The target is a PTS EIIA type-2 domain-containing protein from Spirochaetota.

Target sequence: MGTLARMVRQECVLLDVDVSAKAEILSCLIQSLYDAGYLSDTELLRRDIMAREAQASTNIGYGCAVPHAHSAALDKSLLAIARLAHPLEADTPDGQPVNLVFLLAGPRDSAGLHLKLLSKLVRLLHDADLRQALLSAADSQAICHLLLEKDT

Starting nanobody, numbered sequentially along the chain: QVQLVESGGGSVQAGGSLRLSCAASGKTFLFRAMGWFRQAPGKEREGVAALNVKDGSTYYADSVKGRFTVSLDNAKNTVYLQMNSLKPEDTALYYCAAALLYEDTVLNEDVYQYWGQGTQVTVSA

Computed backbone of the complex, before any changes:
Amino acid sequence: MGTLARMVRQECVLLDVDVSAKAEILSCLIQSLYDAGYLSDTELLRRDIMAREAQASTNIGYGCAVPHAHSAALDKSLLAIARLAHPLEADTPDGQPVNLVFLLAGPRDSAGLHLKLLSKLVRLLHDADLRQALLSAADSQAICHLLLEKDT
Amino acid sequence: QVQLVESGGGSVQAGGSLRLSCAASGKTFLFRAMGWFRQAPGKEREGVAALNVKDGSTYYADSVKGRFTVSLDNAKNTVYLQMNSLKPEDTALYYCAAALLYEDTVLNEDVYQYWGQGTQVTVSA
């Protein structure tokens, strides 16, 4: 199994991201996808994410945000992850600041898969043990391994 | 733990009315959408009605538009489905569902993370 874990790329799992705004976090994640060769147009993906964000917040509580979009800038669905060096204050359902950001992006013709991946991600992030393990993970490989273990 | 408990199902003659209730408990402040789905024997589960918890917008399947009304009582954490002018084809097991993110495909069951066990509605010709 492990459909969600297959979407994550270790080089797009960023630790100790030290920025002060959500837009900067998204820029880091988008850049990581570009640098890894998965993304051809950074501005197109940014616009698609911002358009989705404008419809409704993707802050889900428990210190997590799940920005997501369909974009022609990608030819497959991918998950990029940022763990923040400092929690970001944001309007969240439970008043907690954000410390983990999960960017899920995929092509427009994969809408059904994208929705299933997003729903699974959101469900997994309600697991307090998983969240604590992600925050404590020593490196990006450990984060990828944790997702593989929980994605059953 | 989040729980959704449906009630109000039963048997009714065609043309009648029923009101379904779904009492939500647990971390309900996290919900961004709630909805009703139904599954008739031998058919796939389909979205019936849903609402955006933040702004109160409501959405309906074409087959029930004008006959069904979804509403939310925030004080009781309860979502309702008022079903009027019921038809035999409305016979189904009705499920309540809740989602942690609002998506514009709000009648697609894949949006929802939490589900009740369902309440049966039977409409006699």

All structures and effects on binding described here are computational predictions, with no experimental measurements behind them.

The first mutant, F29W in CDR1, ranks worse than the starting design. The binder's Phe29 rests against Pro93 and Asp94 in a target loop, whereas tryptophan only grazes them. The larger ring may be awkward to seat there, and the parent keeps its phenylalanine.

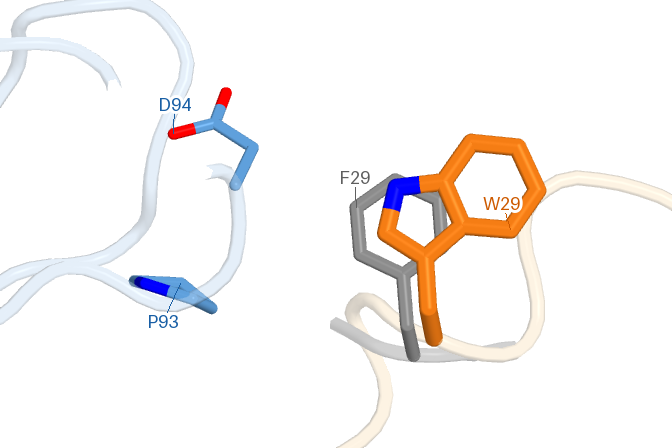
F29W beside target Pro93 and Asp94, with the old side chain in gray, the new one in orange and target residues in blue. Each close-up shows one of several predicted models, with close polar atoms joined by dashes; some don't hold up in repeat predictions, and the text doesn't count them.

With V111M/Q113N in CDR3, predicted binding is greatly reduced. Methionine touches target Leu115, as valine does. The binder's Gln113 hydrogen-bonds to target Ser119 and lies against Val122 and Arg123, while the shorter asparagine has only a hydrogen bond to the Ser119 backbone. Elsewhere, binder Arg32 and Glu103 gain contacts, and Leu101 and Tyr102 lose some. Shorter reach at position 113 is a plausible cause, but the swaps are not tested apart, and both are dropped.

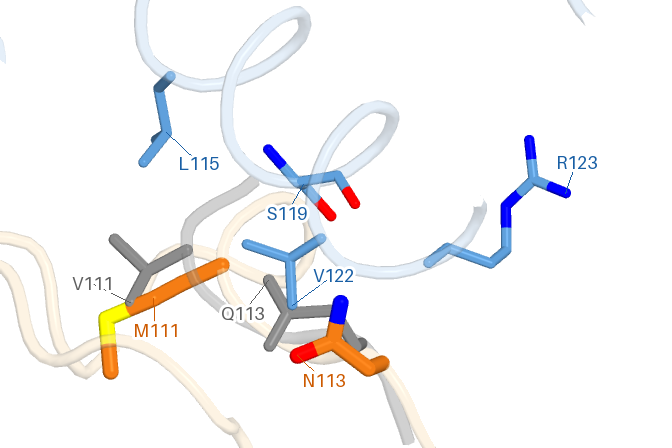
V111M/Q113N with target Leu115, Ser119, Val122 and Arg123.

Computed binding goes down for D104K. The parent's Asp104, in CDR3, scarcely meets target Gln55, and lysine makes fuller contact with it, so the contacts do not explain the result. Reversing the charge could be unfavorable near the target's Arg52, but that is conjecture. Aspartate stays.

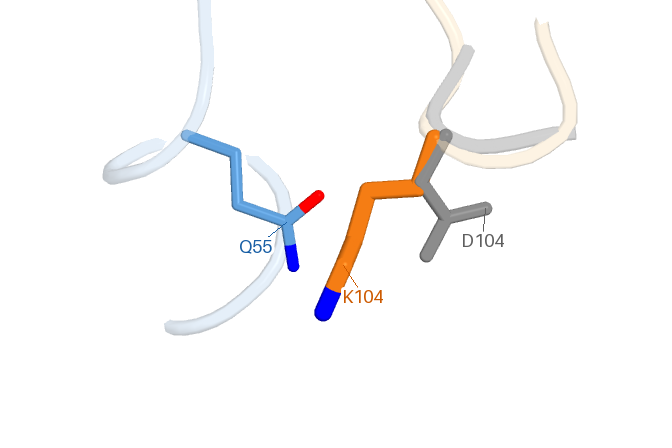
D104K next to target Gln55.

The L100Q mutant ranks better and becomes the parent. Leucine at this CDR3 position makes nonpolar contact with Val122 and His126 on a target helix. Glutamine keeps the Val122 contact and adds hydrogen bonds to His126 and to the backbone of Ile60 in a target loop. The site appears to suit a side chain that can lie along a hydrophobic surface while its tip satisfies polar groups.

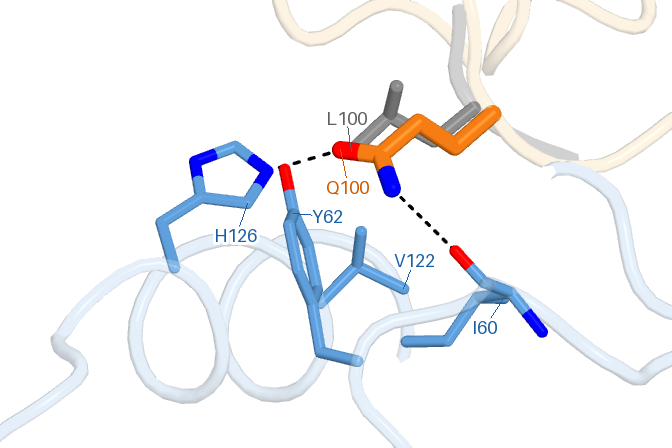
L100Q among target Ile60, Tyr62, Val122 and His126.

D110G, also in CDR3, is less likely to bind, by the model. The binder's Asp110 forms a salt bridge with target Lys116, sits against Leu115 and Lys116, and hydrogen-bonds to Ser119 through its own backbone. Glycine leaves only faint contact with Leu115 and Ser119, and binder Leu101 also loses touch with target His68. Removing the charge pair and loosening the backbone could both contribute, and the swap is discarded.

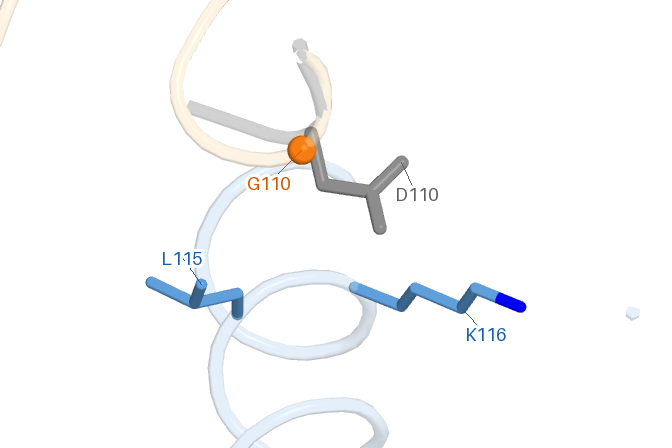
D110G facing target Leu115 and Lys116.

Predicted binding is sharply reduced by E103Y. In the parent, Glu103 of CDR3 makes a salt bridge with target Arg52 and both touches and hydrogen-bonds to His68. Tyrosine retains a hydrogen bond to His68 and lies against Arg52, His68 and Leu115, but it has no charge to pair with the arginine. Binder Leu101 also comes away from target His68 and Leu118, and binder Asn108 from Leu115, as though the ring crowds its neighbors.

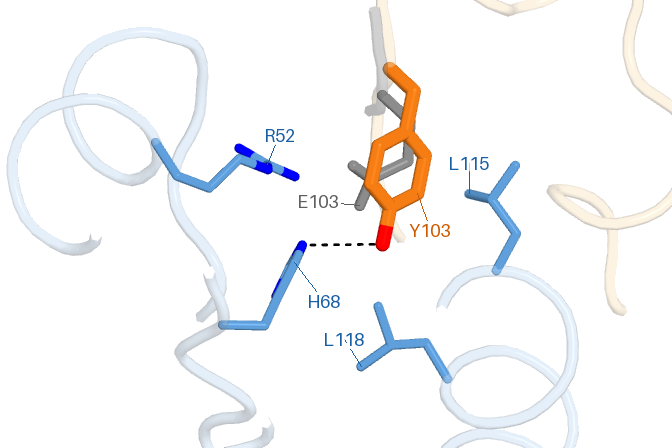
E103Y with target Arg52, His68, Leu115 and Leu118.

The E103F mutant ranks far worse than the parent. Phenylalanine contacts target His68, Leu115 and Leu118, but forms neither the salt bridge nor the hydrogen bond, and binder Leu101 again loses His68 and Leu118. Together, the aromatic mutants suggest that extra hydrophobic surface cannot replace a carboxylate here and may come at a neighbor's expense. Glu103 is retained.

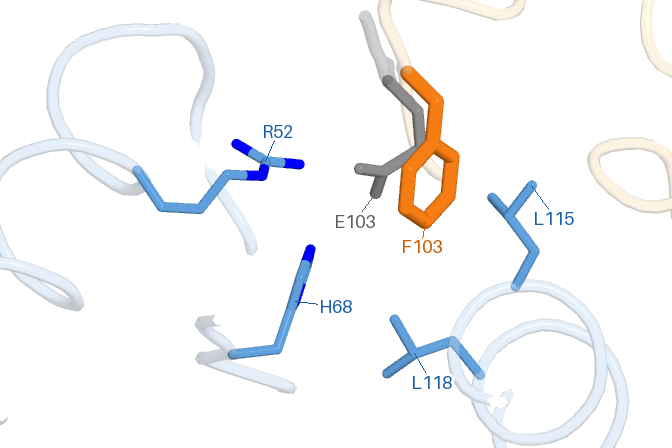
E103F with target Arg52, His68, Leu115 and Leu118.

For L101N, computed binding goes down steeply. The parent's Leu101, in CDR3, nestles among target Thr58, Ile60, Val66, His68 and Leu118, a largely hydrophobic pocket. With asparagine the complex cannot be placed reliably, so there are no new contacts to interpret. A smaller, polar side chain would probably underfill the pocket and give up water for little return. The parent is unchanged.

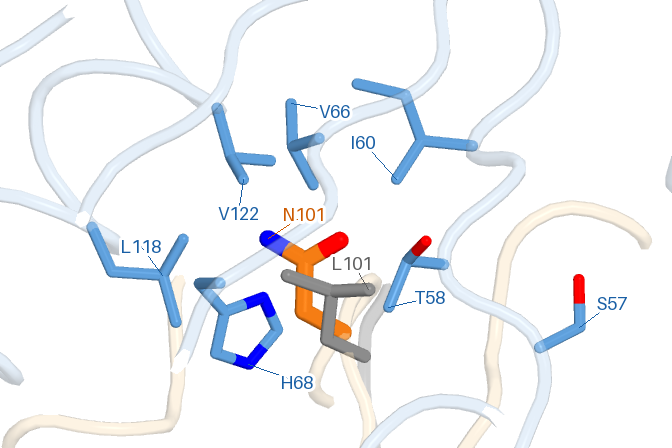
L101N laid onto the parent's pose, amid target Ser57, Thr58, Ile60, Val66, His68, Leu118 and Val122.

The model finds K27W/L101I much less likely to bind. In CDR1, tryptophan lies against target Tyr62 and His126, where lysine only brushes Tyr62. Isoleucine occupies the pocket at position 101, losing target Thr58 and picking up Val122. Binder Glu103 shifts its close packing from target His68 to Leu115, and binder Asn108 loses Leu115. Branching nearer the backbone may disturb CDR3, but the tryptophan could equally be responsible. Neither swap is kept.

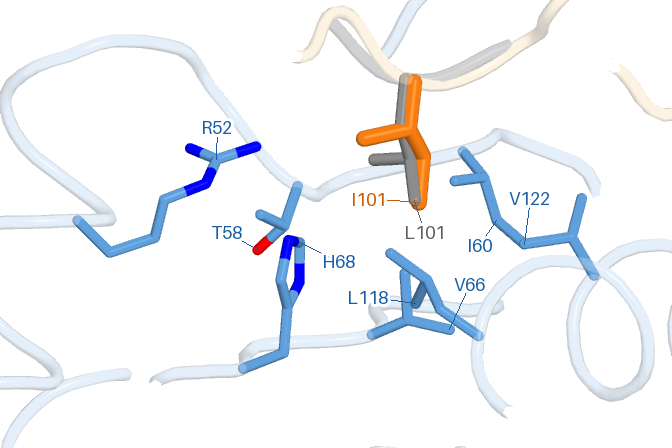
The L101I swap with target Arg52, Thr58, Ile60, Val66, His68, Leu118 and Val122.

V111K ranks far worse. The binder's Val111 leans on target Leu115, and the lysine mutant yields no trustworthy arrangement of the complex. A likely reason is that it puts a positive charge against a hydrophobic spot, on a target helix that already carries Lys116. The swap is set aside.

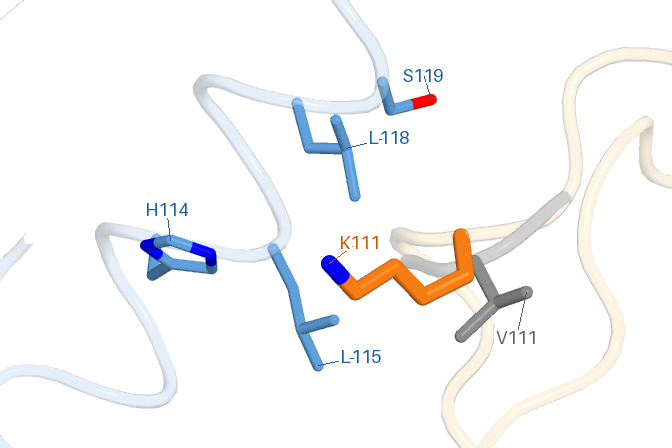
V111K laid onto the parent's pose, near target His114, Leu115, Leu118 and Ser119.

With L101Y, predicted binding is heavily reduced, and the binder's placement is too uncertain to read contacts from. A bulky, hydroxyl-tipped ring may not fit the target pocket around Ile60, Val66 and Leu118 that leucine fills. Every mutant that alters this position falls well behind its parent, which suggests that size and shape matter along with hydrophobicity. Leu101 stays.

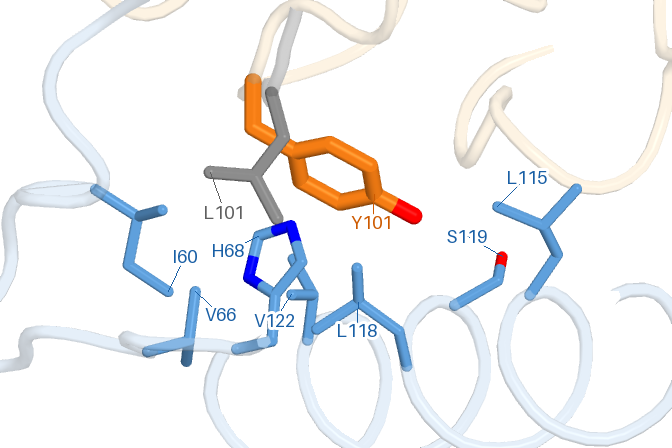
L101Y with target Ile60, Val66, His68, Leu115, Leu118, Ser119 and Val122.

Computed binding goes up with V111L, which joins L100Q in the parent. Leucine and valine both touch target Leu115, so no new partner accounts for the gain. Leucine's extra carbon may let it cover that residue more snugly while remaining nonpolar. Length alone is unlikely to be enough, given the result for lysine and that for methionine, although the latter is confounded by Q113N.

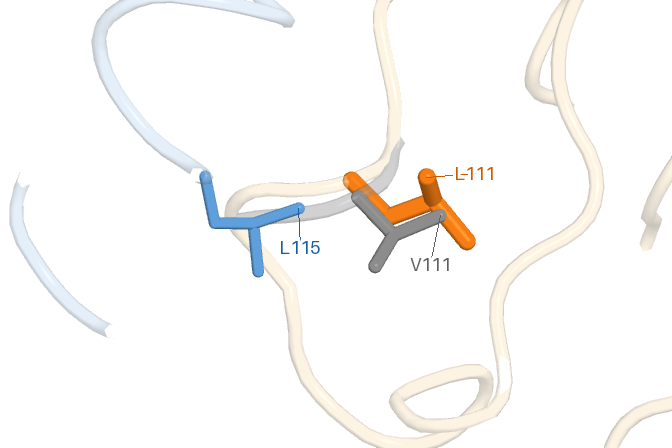
V111L against target Leu115.

The Q100N/D104S mutant is far less likely to bind, by the model. Asparagine has the same amide as the parent's Gln100 but is a carbon shorter. It loses the hydrogen bonds to target His126 and the Ile60 backbone, and only skims these residues and Val122. Serine at position 104 has no lasting contact with the target, where aspartate has a marginal one with Gln55. The lost hydrogen bonds are the more visible explanation, but removing the acid may also matter, and both swaps are dropped.

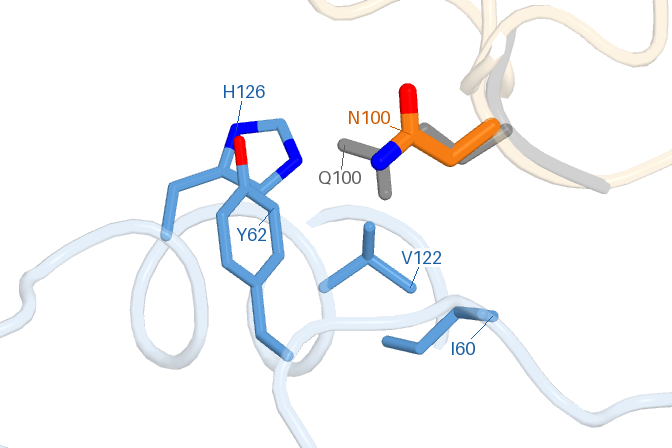
The Q100N swap with target Ile60, Tyr62, Val122 and His126.

R32Y leaves predicted binding essentially unchanged. The binder's Arg32, in CDR1, contacts target Pro93. Tyrosine instead settles against Ala56 and Ser57 in another target loop and hydrogen-bonds to the Ser57 backbone. The exchange seems to be about even, so the parent keeps arginine.

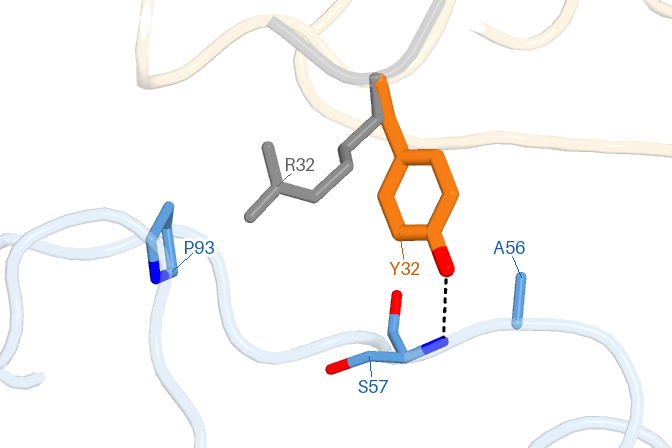
R32Y with target Ala56, Ser57 and Pro93.

The reversion Q100L ranks worse. Leucine still meets target Val122 but cannot make glutamine's hydrogen bonds to His126 and the Ile60 backbone, and binder Tyr114 loses its packing against His126. Glutamine is thus preferred with either valine or leucine at position 111, which supports the inference that its polar tip matters. Gln100 remains.

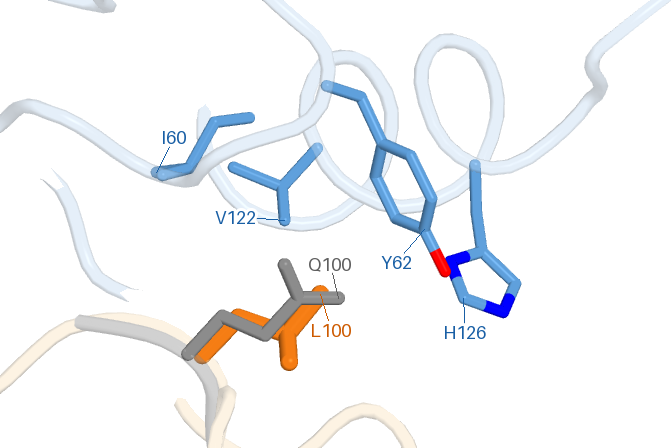
Q100L among target Ile60, Tyr62, Val122 and His126.

Predicted binding is improved by F29M/Y102F, and both swaps are carried forward. Methionine in CDR1 has only slight contact with target Pro93 and Asp94, less than phenylalanine has. In CDR3, Phe102 behaves like the tyrosine it replaces, touching target Ala56 and hydrogen-bonding to Arg52 through its backbone, which needs no hydroxyl. These contacts do not explain the gain, and neither swap can be credited alone. Since F29W thins the same contacts and ranks worse, contact with that target loop seems a poor guide to outcome.

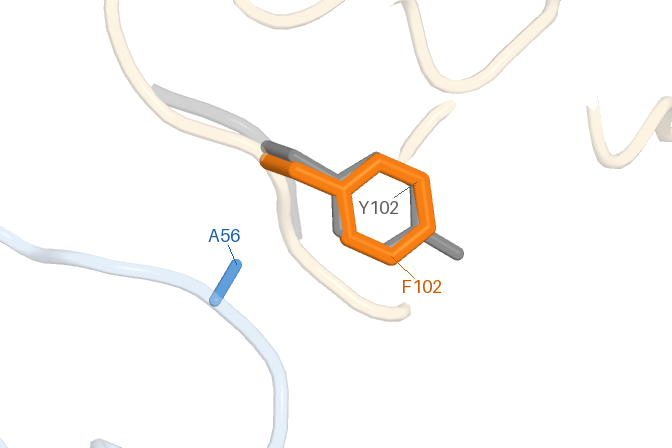
The Y102F swap beside target Ala56.

This last mutant is the best design overall. It carries F29M/L100Q/Y102F/V111L, ranks far better than the starting nanobody, and has a confidently predicted interface.

Final sequence: QVQLVESGGGSVQAGGSLRLSCAASGKTMLFRAMGWFRQAPGKEREGVAALNVKDGSTYYADSVKGRFTVSLDNAKNTVYLQMNSLKPEDTALYYCAAAQLFEDTVLNEDLYQYWGQGTQVTVSA

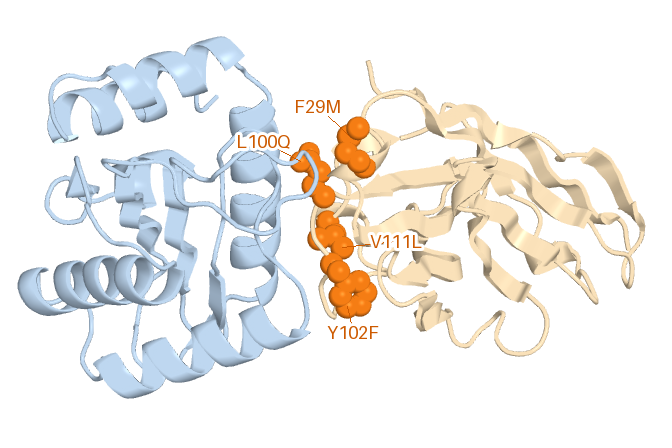
The whole final complex, with the target in pale blue, the binder in pale orange and the side chains that differ from the start as orange spheres.

The predictions favor a binder whose CDR3 carries most of the interface. They call for leucine at position 101, in the target pocket formed by Thr58, Ile60, Val66, His68 and Leu118, and for acids on either face of the loop's contact region: Glu103 with target Arg52 and His68, and Asp110 with target Lys116. Position 100 does best with glutamine, which reaches the target's Ile60 backbone and His126, and also Tyr62 in the final design. Position 111 prefers leucine against target Leu115. Gln113, on target Ser119 and Val122, looks worth keeping, though it is never changed alone. CDR1 seems more negotiable, accepting arginine or tyrosine at 32, while Met29 and CDR3's Phe102 are supported only as a pair.

By the same predictions, the swaps to avoid are asparagine or tyrosine at 101, aromatic rings at 103, glycine at 110, lysine at 104 or 111, and tryptophan at 29. Shortening either interface glutamine to asparagine and placing isoleucine at 101 are also suspect, on the weaker evidence of double mutants.